# A nanobody on the tryptophan-bearing face of a DUF6922 domain

The target was the DUF6922 domain-containing protein from a Parcubacteria group bacterium. The nanobody covered a mostly helical surface. W50, W53 and A51 lay on one part of it, and L84, L87 and I88 formed a greasy patch on another. Between them ran a more polar edge with the loop residues G48, T49 and R78, followed by G80. The structures and binding outcomes here were all computed, not measured, and could be wrong.

Target sequence: MAMSKHLKATPSRKIPKELAPLFWSYRTDDLDIEKDRRVITEQTINYGTWAQWQWLARTYGKKMVRDTLSQTPKTAIRPGALTLASLIFDIQ

Starting nanobody: QVQLVESGGGLVQAGDSLRLSCAASGRTSRLALMAWFRQAPGKEREFVAAILRFVDYTYYADSVRGRFTISKDNAKNTVNLRMNSLKSEDTAIYYCAASVYVDIDGLRDESSYNYWGQGTQVTVSS

Backbone model:
């Protein structure tokens, strides 16, 4: 019998201060890591530094980032960013 | 916080090969993209080649494609440029550059790079 996955209550999680510059058109205090995954992923992939991309991968995991970007219109991601994200996150 | 130091420049004959090296020190884990640019006397600085540190991706200017090879050694925090079949037109100061951003759309643009080395002279005679 497989044990159930580790489940946690979901308190509101705020983005780190280091990522705040990526969200110039948002109130960063209102962004929630779980609820706003799409916006956080898109902005980080489009405009982030390598350190911010590493944060993204640690926070969501490779599979979730890939799934989020796969559901994102290709025109929402800059071509060079999409190319690199495809290599790093195994997007087909 | 990151320093780049080029080496390996010199005087060579047309047709010769030369290997440039760029050593990065400081907070090098932040670097995602590294490149070589060059500036000939009286000309604007131009892109030569770029390499990503964490995936297998390289890009070359048309004028050097097939003759130059950019490579990396992440354990030593170095990037190398092997230049084969050198021509007098390759005479320039060669600069190493590095970026913390992972975007390749602007890899040919000087403004995309956060850190620059001092340059190393390559002179190709005859």
């Amino acid at each position: 019998m497989a044990m159930s996955k580790h489940l946690k209550a979901t308190p509101s999680r705020k983005i780190p201060k280091e990522l705040a510059p990526l969200f110039w058109s948002y109130r960063t205090d209102d962004l929630d890591i779980e609820k706003d995954r799409r916006v956080i992923t898109e902005q980080t992939i489009n405009y982030g530094t390598w350190a911010q991309w590493q944060w993204l991968a640690r926070t969501y995991g490779k599979k979730m980032v890939r799934d989020t970007l796969s559901q994102t219109p290709k025109t929402a991601i800059r071509p060079g960013a999409l190319t690199l994200a495809s290599l790093i996150f195994d997007i087909q | 916080q990151v320093q780049l130091v080029e080496s390996g420049g010199g005087l060579v004959q047309a047709g010769d090969s030369l290997r440039l090296s760029c050593a990065a020190s400081g907070r090098t884990s932040r670097l995602a993209l590294m490149a070589w640019f060059r500036q000939a006397p009286g000309k604007e600085r131009e892109f030569v080649a770029a390499i990503l540190r964490f995936v297998d991706y390289t890009y070359y200017a048309d004028s050097v494609r097939g003759r130059f090879t950019i490579s990396k050694d992440n354990a030593k925090n170095t990037v190398n440029l092997r230049m084969n079949s050198l021509k007098s037109e390759d005479t320039a100061i060669y600069y190493c550059a590095a970026s913390v951003y992972v975007d390749i759309d602007g890899l040919r643009d000087e403004s995309s790079y956060n850190y620059w080395g001092q340059g190393t002279q390559v002179t190709v005679s005859s």

Residues are numbered sequentially along each chain, not by an antibody scheme.

In the starting model, binder A32 (CDR1) and F54 (CDR2) packed against target W50, while L52 and V55 (CDR2) reached the leucine patch. CDR3 did the most: V100, Y101 and V102 lay along G48, T49, W50 and W53, I104 sat near G80, T83 and L84, and D103 and D105 formed salt bridges with R78. This design was the first reference.

## 1. V100I, V102P and I104V

Binding to the target was examined for the V100I, V102P, I104V mutant, and the predicted result was a gain over the reference. All three changes sat in CDR3. I100 kept its predecessor's packing on T49 and backbone pairing with W50. P102 still covered W50 and W53 and added T49 and L84, whereas the smaller V104 kept G80 but gave up T83 and L84. Proline's compact, nonpolar ring probably suited the tryptophan surface, though the three changes were not separated. This mutant became the reference.

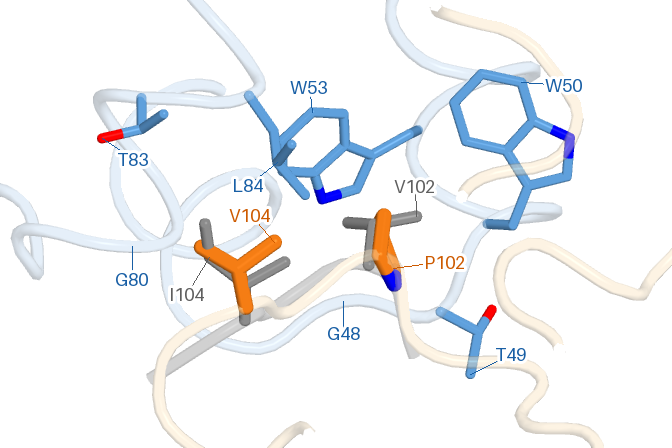
Close-up of V102P and I104V near target residues T49, W50, W53, G80 and L84, with the old side chains gray, the new ones orange and the target's residues blue. Each close-up shows one of several predicted models, with close polar atoms joined by dashes; the text counts only contacts that most of the models share.

## 2. S29Y, R30F and I100T

The next mutant modeled carried S29Y and R30F in CDR1 and I100T in CDR3, and it appeared to impair binding to the target. Y29 gained a hydrogen bond and packing with Q54, and F30 packed on A51, where S29 and R30 had made only marginal contact. T100 kept the backbone hydrogen bond to W50 but lost the packing on T49, and V55 let go of L87. Threonine is more polar than isoleucine and fills less space, which may have cost more than the new CDR1 contacts returned. The reference stayed as it was.

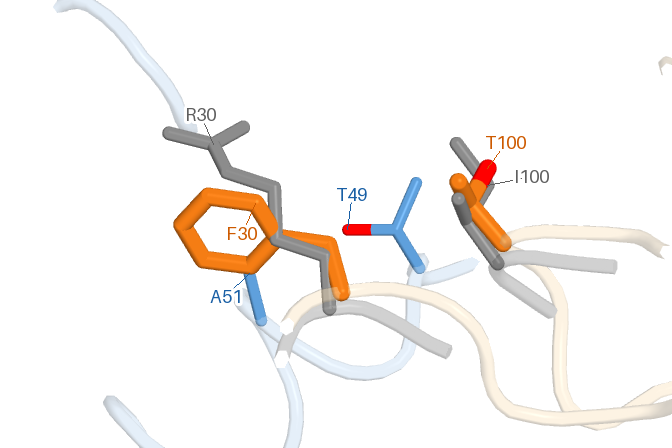
Close-up of I100T and R30F with target residues T49 and A51.

## 3. P102F and V104H

Introducing P102F and V104H was predicted to lower binding to the target sharply. In the reference, P102 covered T49, W50, W53 and L84, and V104 packed on G80. For the mutant, the model did not settle on a trustworthy placement, so its new contacts cannot be read. One plausible reason is bulk: two larger rings had to fit where compact nonpolar side chains had been. The reference was retained.

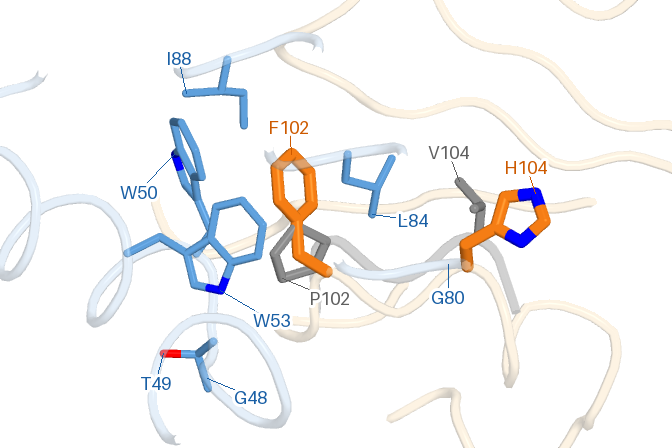
Close-up of P102F and V104H with target residues T49, W50, W53, G80 and L84.

## 4. R30D and A32G

Swapping in R30D and A32G, both in CDR1, left the nanobody a stronger predicted binder of the target. R30 had only grazed W50, while D30 hydrogen-bonded to T49 and to the backbone of A51. G32 gave up most of A32's packing on W50, but L52 now packed there, and the backbones of S29 and S99 formed hydrogen bonds to Q54 and W50. A short acidic side chain probably suited this polar spot better than a long basic one, although the effect of A32G was not isolated. This mutant became the new reference.

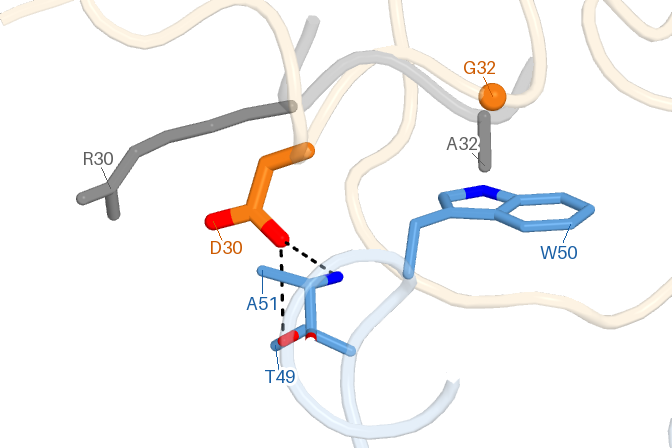
Close-up of R30D and A32G with target residues T49, W50 and A51.

## 5. G32F, Y57R and D103Y

G32F in CDR1, Y57R in CDR2 and D103Y in CDR3 together were predicted to leave binding to the target about as it was. F32 packed on W50, L84 and I88, where G32 had offered almost nothing. R57, like Y57, stayed marginal. Y103 lay against R78 but could not replace D103's salt bridge, and D30 lost its bond to the A51 backbone. The new aromatic packing may have offset the lost charge pairing. The reference did not change.

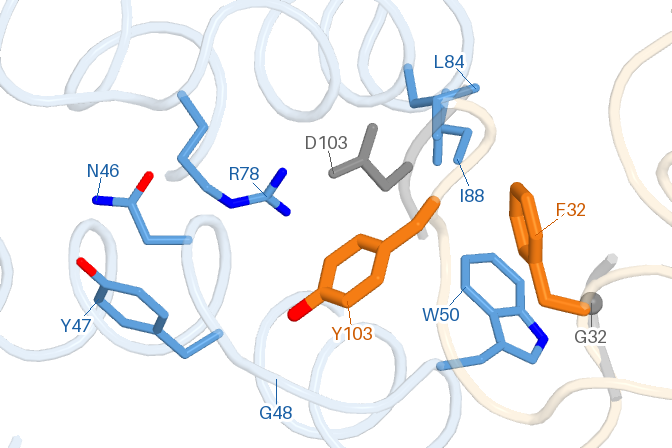
Close-up of D103Y and G32F with target residues W50, R78, L84 and I88.

## 6. G32A, P102I and D103N

Binding to the target was examined for the G32A, P102I, D103N mutant, and the predicted result was a large loss relative to the reference. A32 regained packing on W50. I102 held W50 and W53 and added L84, but left T49. N103 is neutral, so D103's salt bridge with R78 disappeared, though D105 formed one instead. The lost charge may have contributed, but the contacts do not explain so large a drop. The reference was kept.

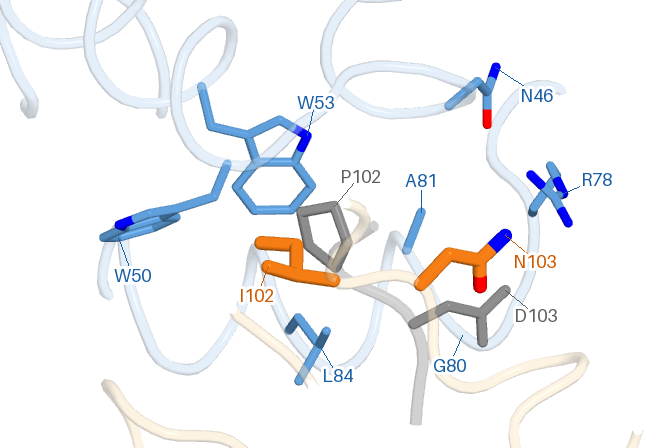
Close-up of P102I and D103N with target residues W50, W53, R78, G80 and L84.

## 7. L33A, L52F and I100V

The mutant modeled here combined L33A in CDR1, L52F in CDR2 and I100V in CDR3, and it appeared to leave binding to the target essentially unaffected. A33 was too short to keep L33's packing on W50. F52 held L84 but left W50, and V100 reproduced the contacts of I100. Valine and isoleucine are similar in shape and polarity, which probably explains why that part of the interface held. The reference stayed in place.

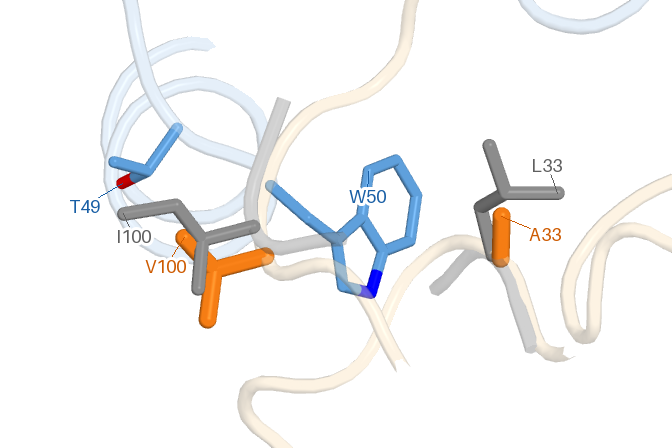
Close-up of I100V and L33A with target residues T49 and W50.

## 8. L52F and D109R

Introducing L52F in CDR2 and D109R in CDR3 was predicted to lower binding to the target. F52 packed on both W50 and L84, just as L52 had, and neither D109 nor R109 touched the target steadily. The losses lay elsewhere: the S99 backbone bond to W50, the V104 backbone pairing with G80 and D103's packing on G80. Reversing a charge at position 109 may have disturbed CDR3 indirectly, but the contacts do not show this. The reference was unchanged.

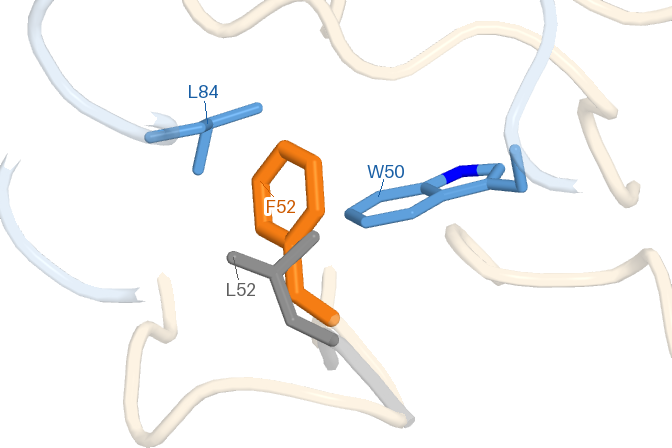
Close-up of L52F with target residues W50 and L84.

## 9. L33G and I100V

Swapping in L33G and I100V left the nanobody a weaker predicted binder of the target. V100 again matched I100, with packing on T49 and backbone pairing with W50. G33 barely reached W50, where L33 had packed, and the hydrogen bonds from D30 to the A51 backbone and from the S99 backbone to W50 were lost. Removing a nonpolar side chain beside a tryptophan is the likeliest cause. The reference carried on.

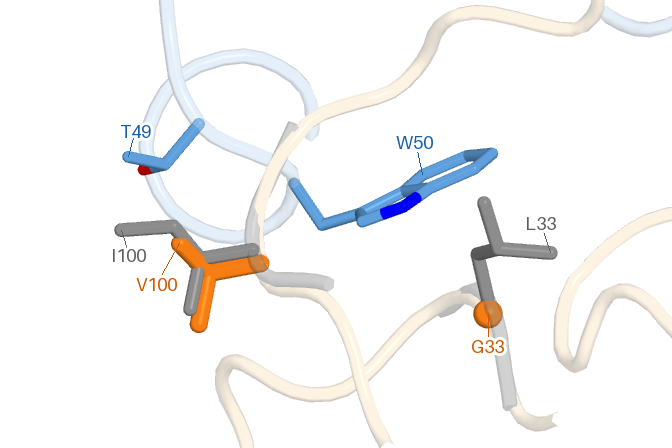
Close-up of I100V and L33G with target residues T49 and W50.

## 10. G32S, I100V and D103S

G32S in CDR1 with I100V and D103S in CDR3 was predicted to weaken binding to the target. S32 packed on W50, and V100 kept the contacts of I100. S103 only skimmed R78, G80, A81 and L84, and D103's salt bridge was gone, though D105 now paired with R78. L52 also came off W50. Serine has no charge to offer an arginine, which may be part of the reason. The reference remained.

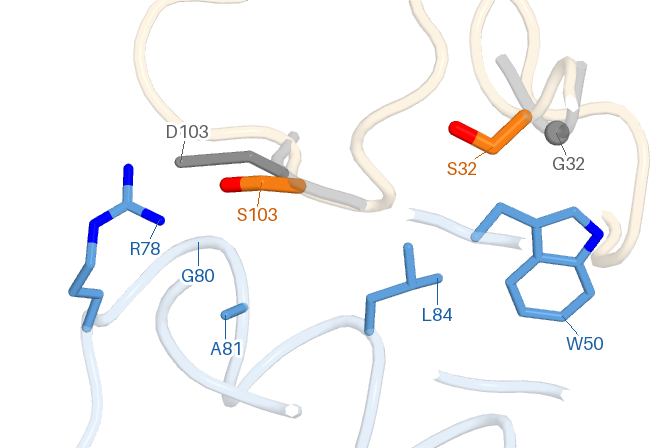
Close-up of D103S and G32S with target residues W50, R78, G80 and L84.

## 11. D30S, G32A and Y101H

Binding to the target was examined for the D30S, G32A, Y101H mutant, and the predicted result was a large loss relative to the reference. S30 made neither of D30's hydrogen bonds, to T49 and to the A51 backbone. A32 packed on W50, but H101 kept only T49, losing Y101's contact with G48 and its backbone bond to W50. Histidine is smaller and more polar than tyrosine, so it probably covered this edge less well. The reference held.

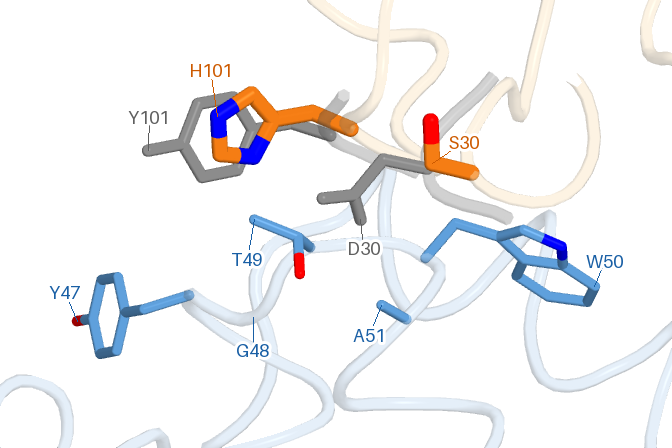
Close-up of Y101H and D30S with target residues G48, T49, W50 and A51.

## 12. L31F, I100P and D103G

The mutant modeled here carried L31F in CDR1 with I100P and D103G in CDR3, and it appeared to impair binding to the target severely. F31, like L31, had no steady contact, and P100 kept the packing on T49 and the backbone pairing with W50. G103 merely brushed the surface around R78, although D105 picked up a salt bridge there. Glycine's lack of a charged side chain may have hurt, but the contacts leave much of the drop unexplained. The reference was retained.

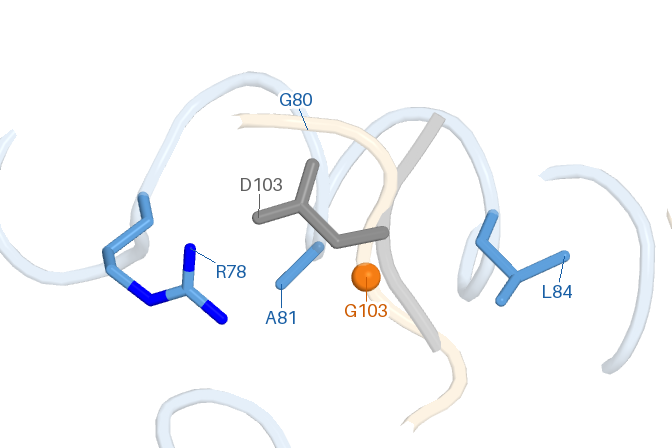
Close-up of D103G with target residues R78, G80, A81 and L84.

## 13. L33N and P102T

Introducing L33N in CDR1 and P102T in CDR3 was predicted to lower binding to the target greatly. N33 lost L33's packing on W50. T102 kept W50 and gained L84 but dropped T49 and W53, and L52 no longer packed on W50. Both changes put polar groups where nonpolar ones had faced tryptophan, a likely mismatch. The reference stayed the same.

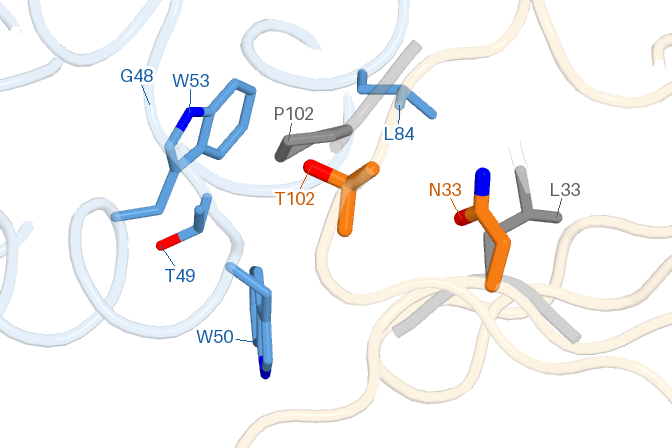
Close-up of P102T and L33N with target residues T49, W50, W53 and L84.

## 14. G32A, L52F and Y57K

Swapping in G32A in CDR1 with L52F and Y57K in CDR2 left the nanobody a stronger predicted binder of the target. A32 packed on W50, F52 kept L84 while leaving W50, and K57 packed on L87, which Y57 had scarcely met. D105 joined D103 in a salt bridge with R78, though D30's bond to the A51 backbone and the S99 backbone bond were lost. The added nonpolar contact, including lysine's carbon chain on L87, may have outweighed those losses. This mutant became the reference.

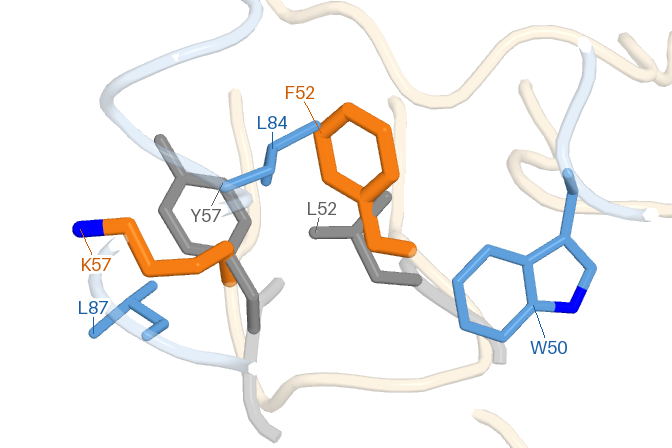
Close-up of L52F and Y57K with target residues W50, L84 and L87.

## 15. L31I, L107I and E110P

L31I in CDR1 with L107I and E110P in CDR3 was predicted to leave binding to the target about as it was. I31 grazed W50 just as L31 had, and positions 107 and 110 had no steady target contact before or after. Changes this far from the surface, two of them between similar nonpolar residues, probably had little to act on. The reference was not replaced.

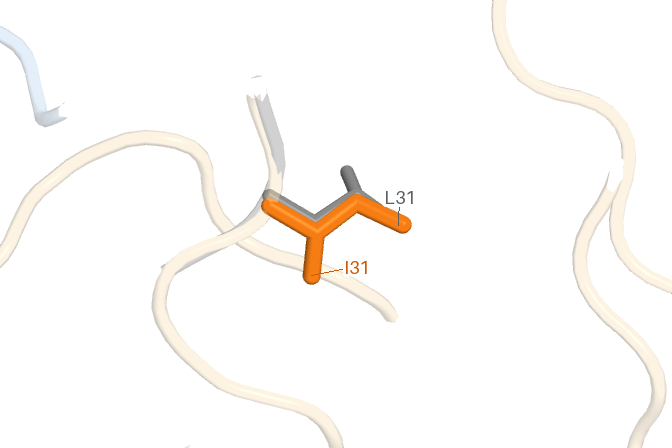
Close-up of L31I, with no target residue close enough to be drawn.

## 16. L31I, S99R and L107I

Binding to the target was examined for the L31I, S99R, L107I mutant, and the predicted result was near parity with the reference. I31 stayed marginal, and neither R99 nor I107 made steady contact. D103 gained packing on G80, while D105 lost its hydrogen bond to the G80 backbone. Those small shifts may simply have balanced. The reference stood.

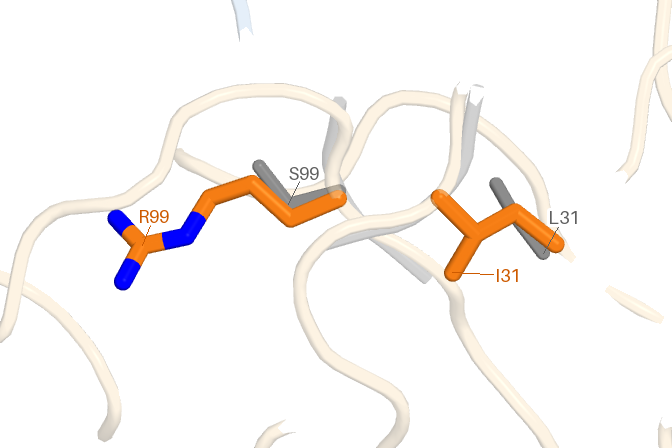
Close-up of L31I and S99R, with no target residue close enough to be drawn.

## The final design

The best design was the mutant from section 14, predicted to bind far better than the starting nanobody. It differed from the start by R30D, L52F, Y57K, V100I, V102P and I104V; position 32 had returned to alanine.

Final nanobody: QVQLVESGGGLVQAGDSLRLSCAASGRTSDLALMAWFRQAPGKEREFVAAIFRFVDKTYYADSVRGRFTISKDNAKNTVNLRMNSLKSEDTAIYYCAASIYPDVDGLRDESSYNYWGQGTQVTVSS

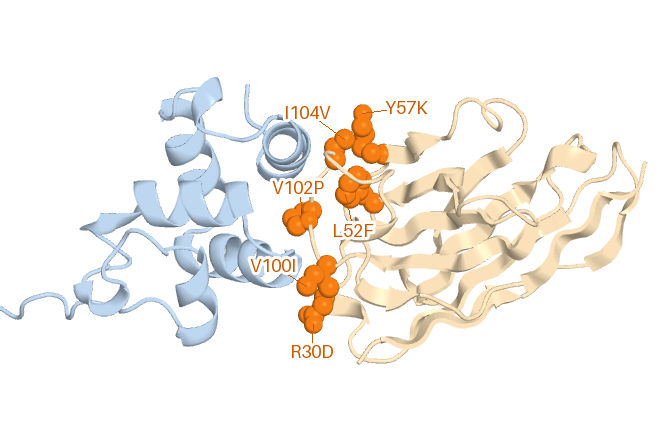
The whole final complex, with the target pale blue, the binder pale orange and the side chains that differ from the start shown as orange spheres.

## What this target wants from a binder

The predictions favor a compact, nonpolar CDR3 against T49, W50 and W53. Proline at 102 was the clearest preference: phenylalanine, isoleucine and threonine all came with large losses, though always alongside other changes. At 100, isoleucine and valine made the same contacts, while mutants with threonine or proline fared worse. Y101 is worth keeping, since the one mutant with histidine there fell far behind.

R78 calls for acidic partners. Mutants that replaced D103 with asparagine, serine or glycine all lost ground, even with D105 paired to R78. Tyrosine at 103 came out level, but with new aromatic packing from F32, so the charge looks helpful rather than indispensable.

In CDR1, aspartate at 30 looks better suited than arginine, phenylalanine or serine. Position 33 favors a nonpolar side chain: glycine and asparagine accompanied losses, while alanine held level in its one combination. Position 32 is unsettled, because alanine and glycine each appeared in improved designs.

In CDR2, the leucine patch of L84 and L87 accepts nonpolar reach from F52 and K57, but L52F also appeared in a level mutant and a weaker one, so its own value is unproven. The predictions advise against bulky rings at 102 and 104 together, and against polar side chains facing W50 and W53. They promise little from changes that stay out of the target's reach.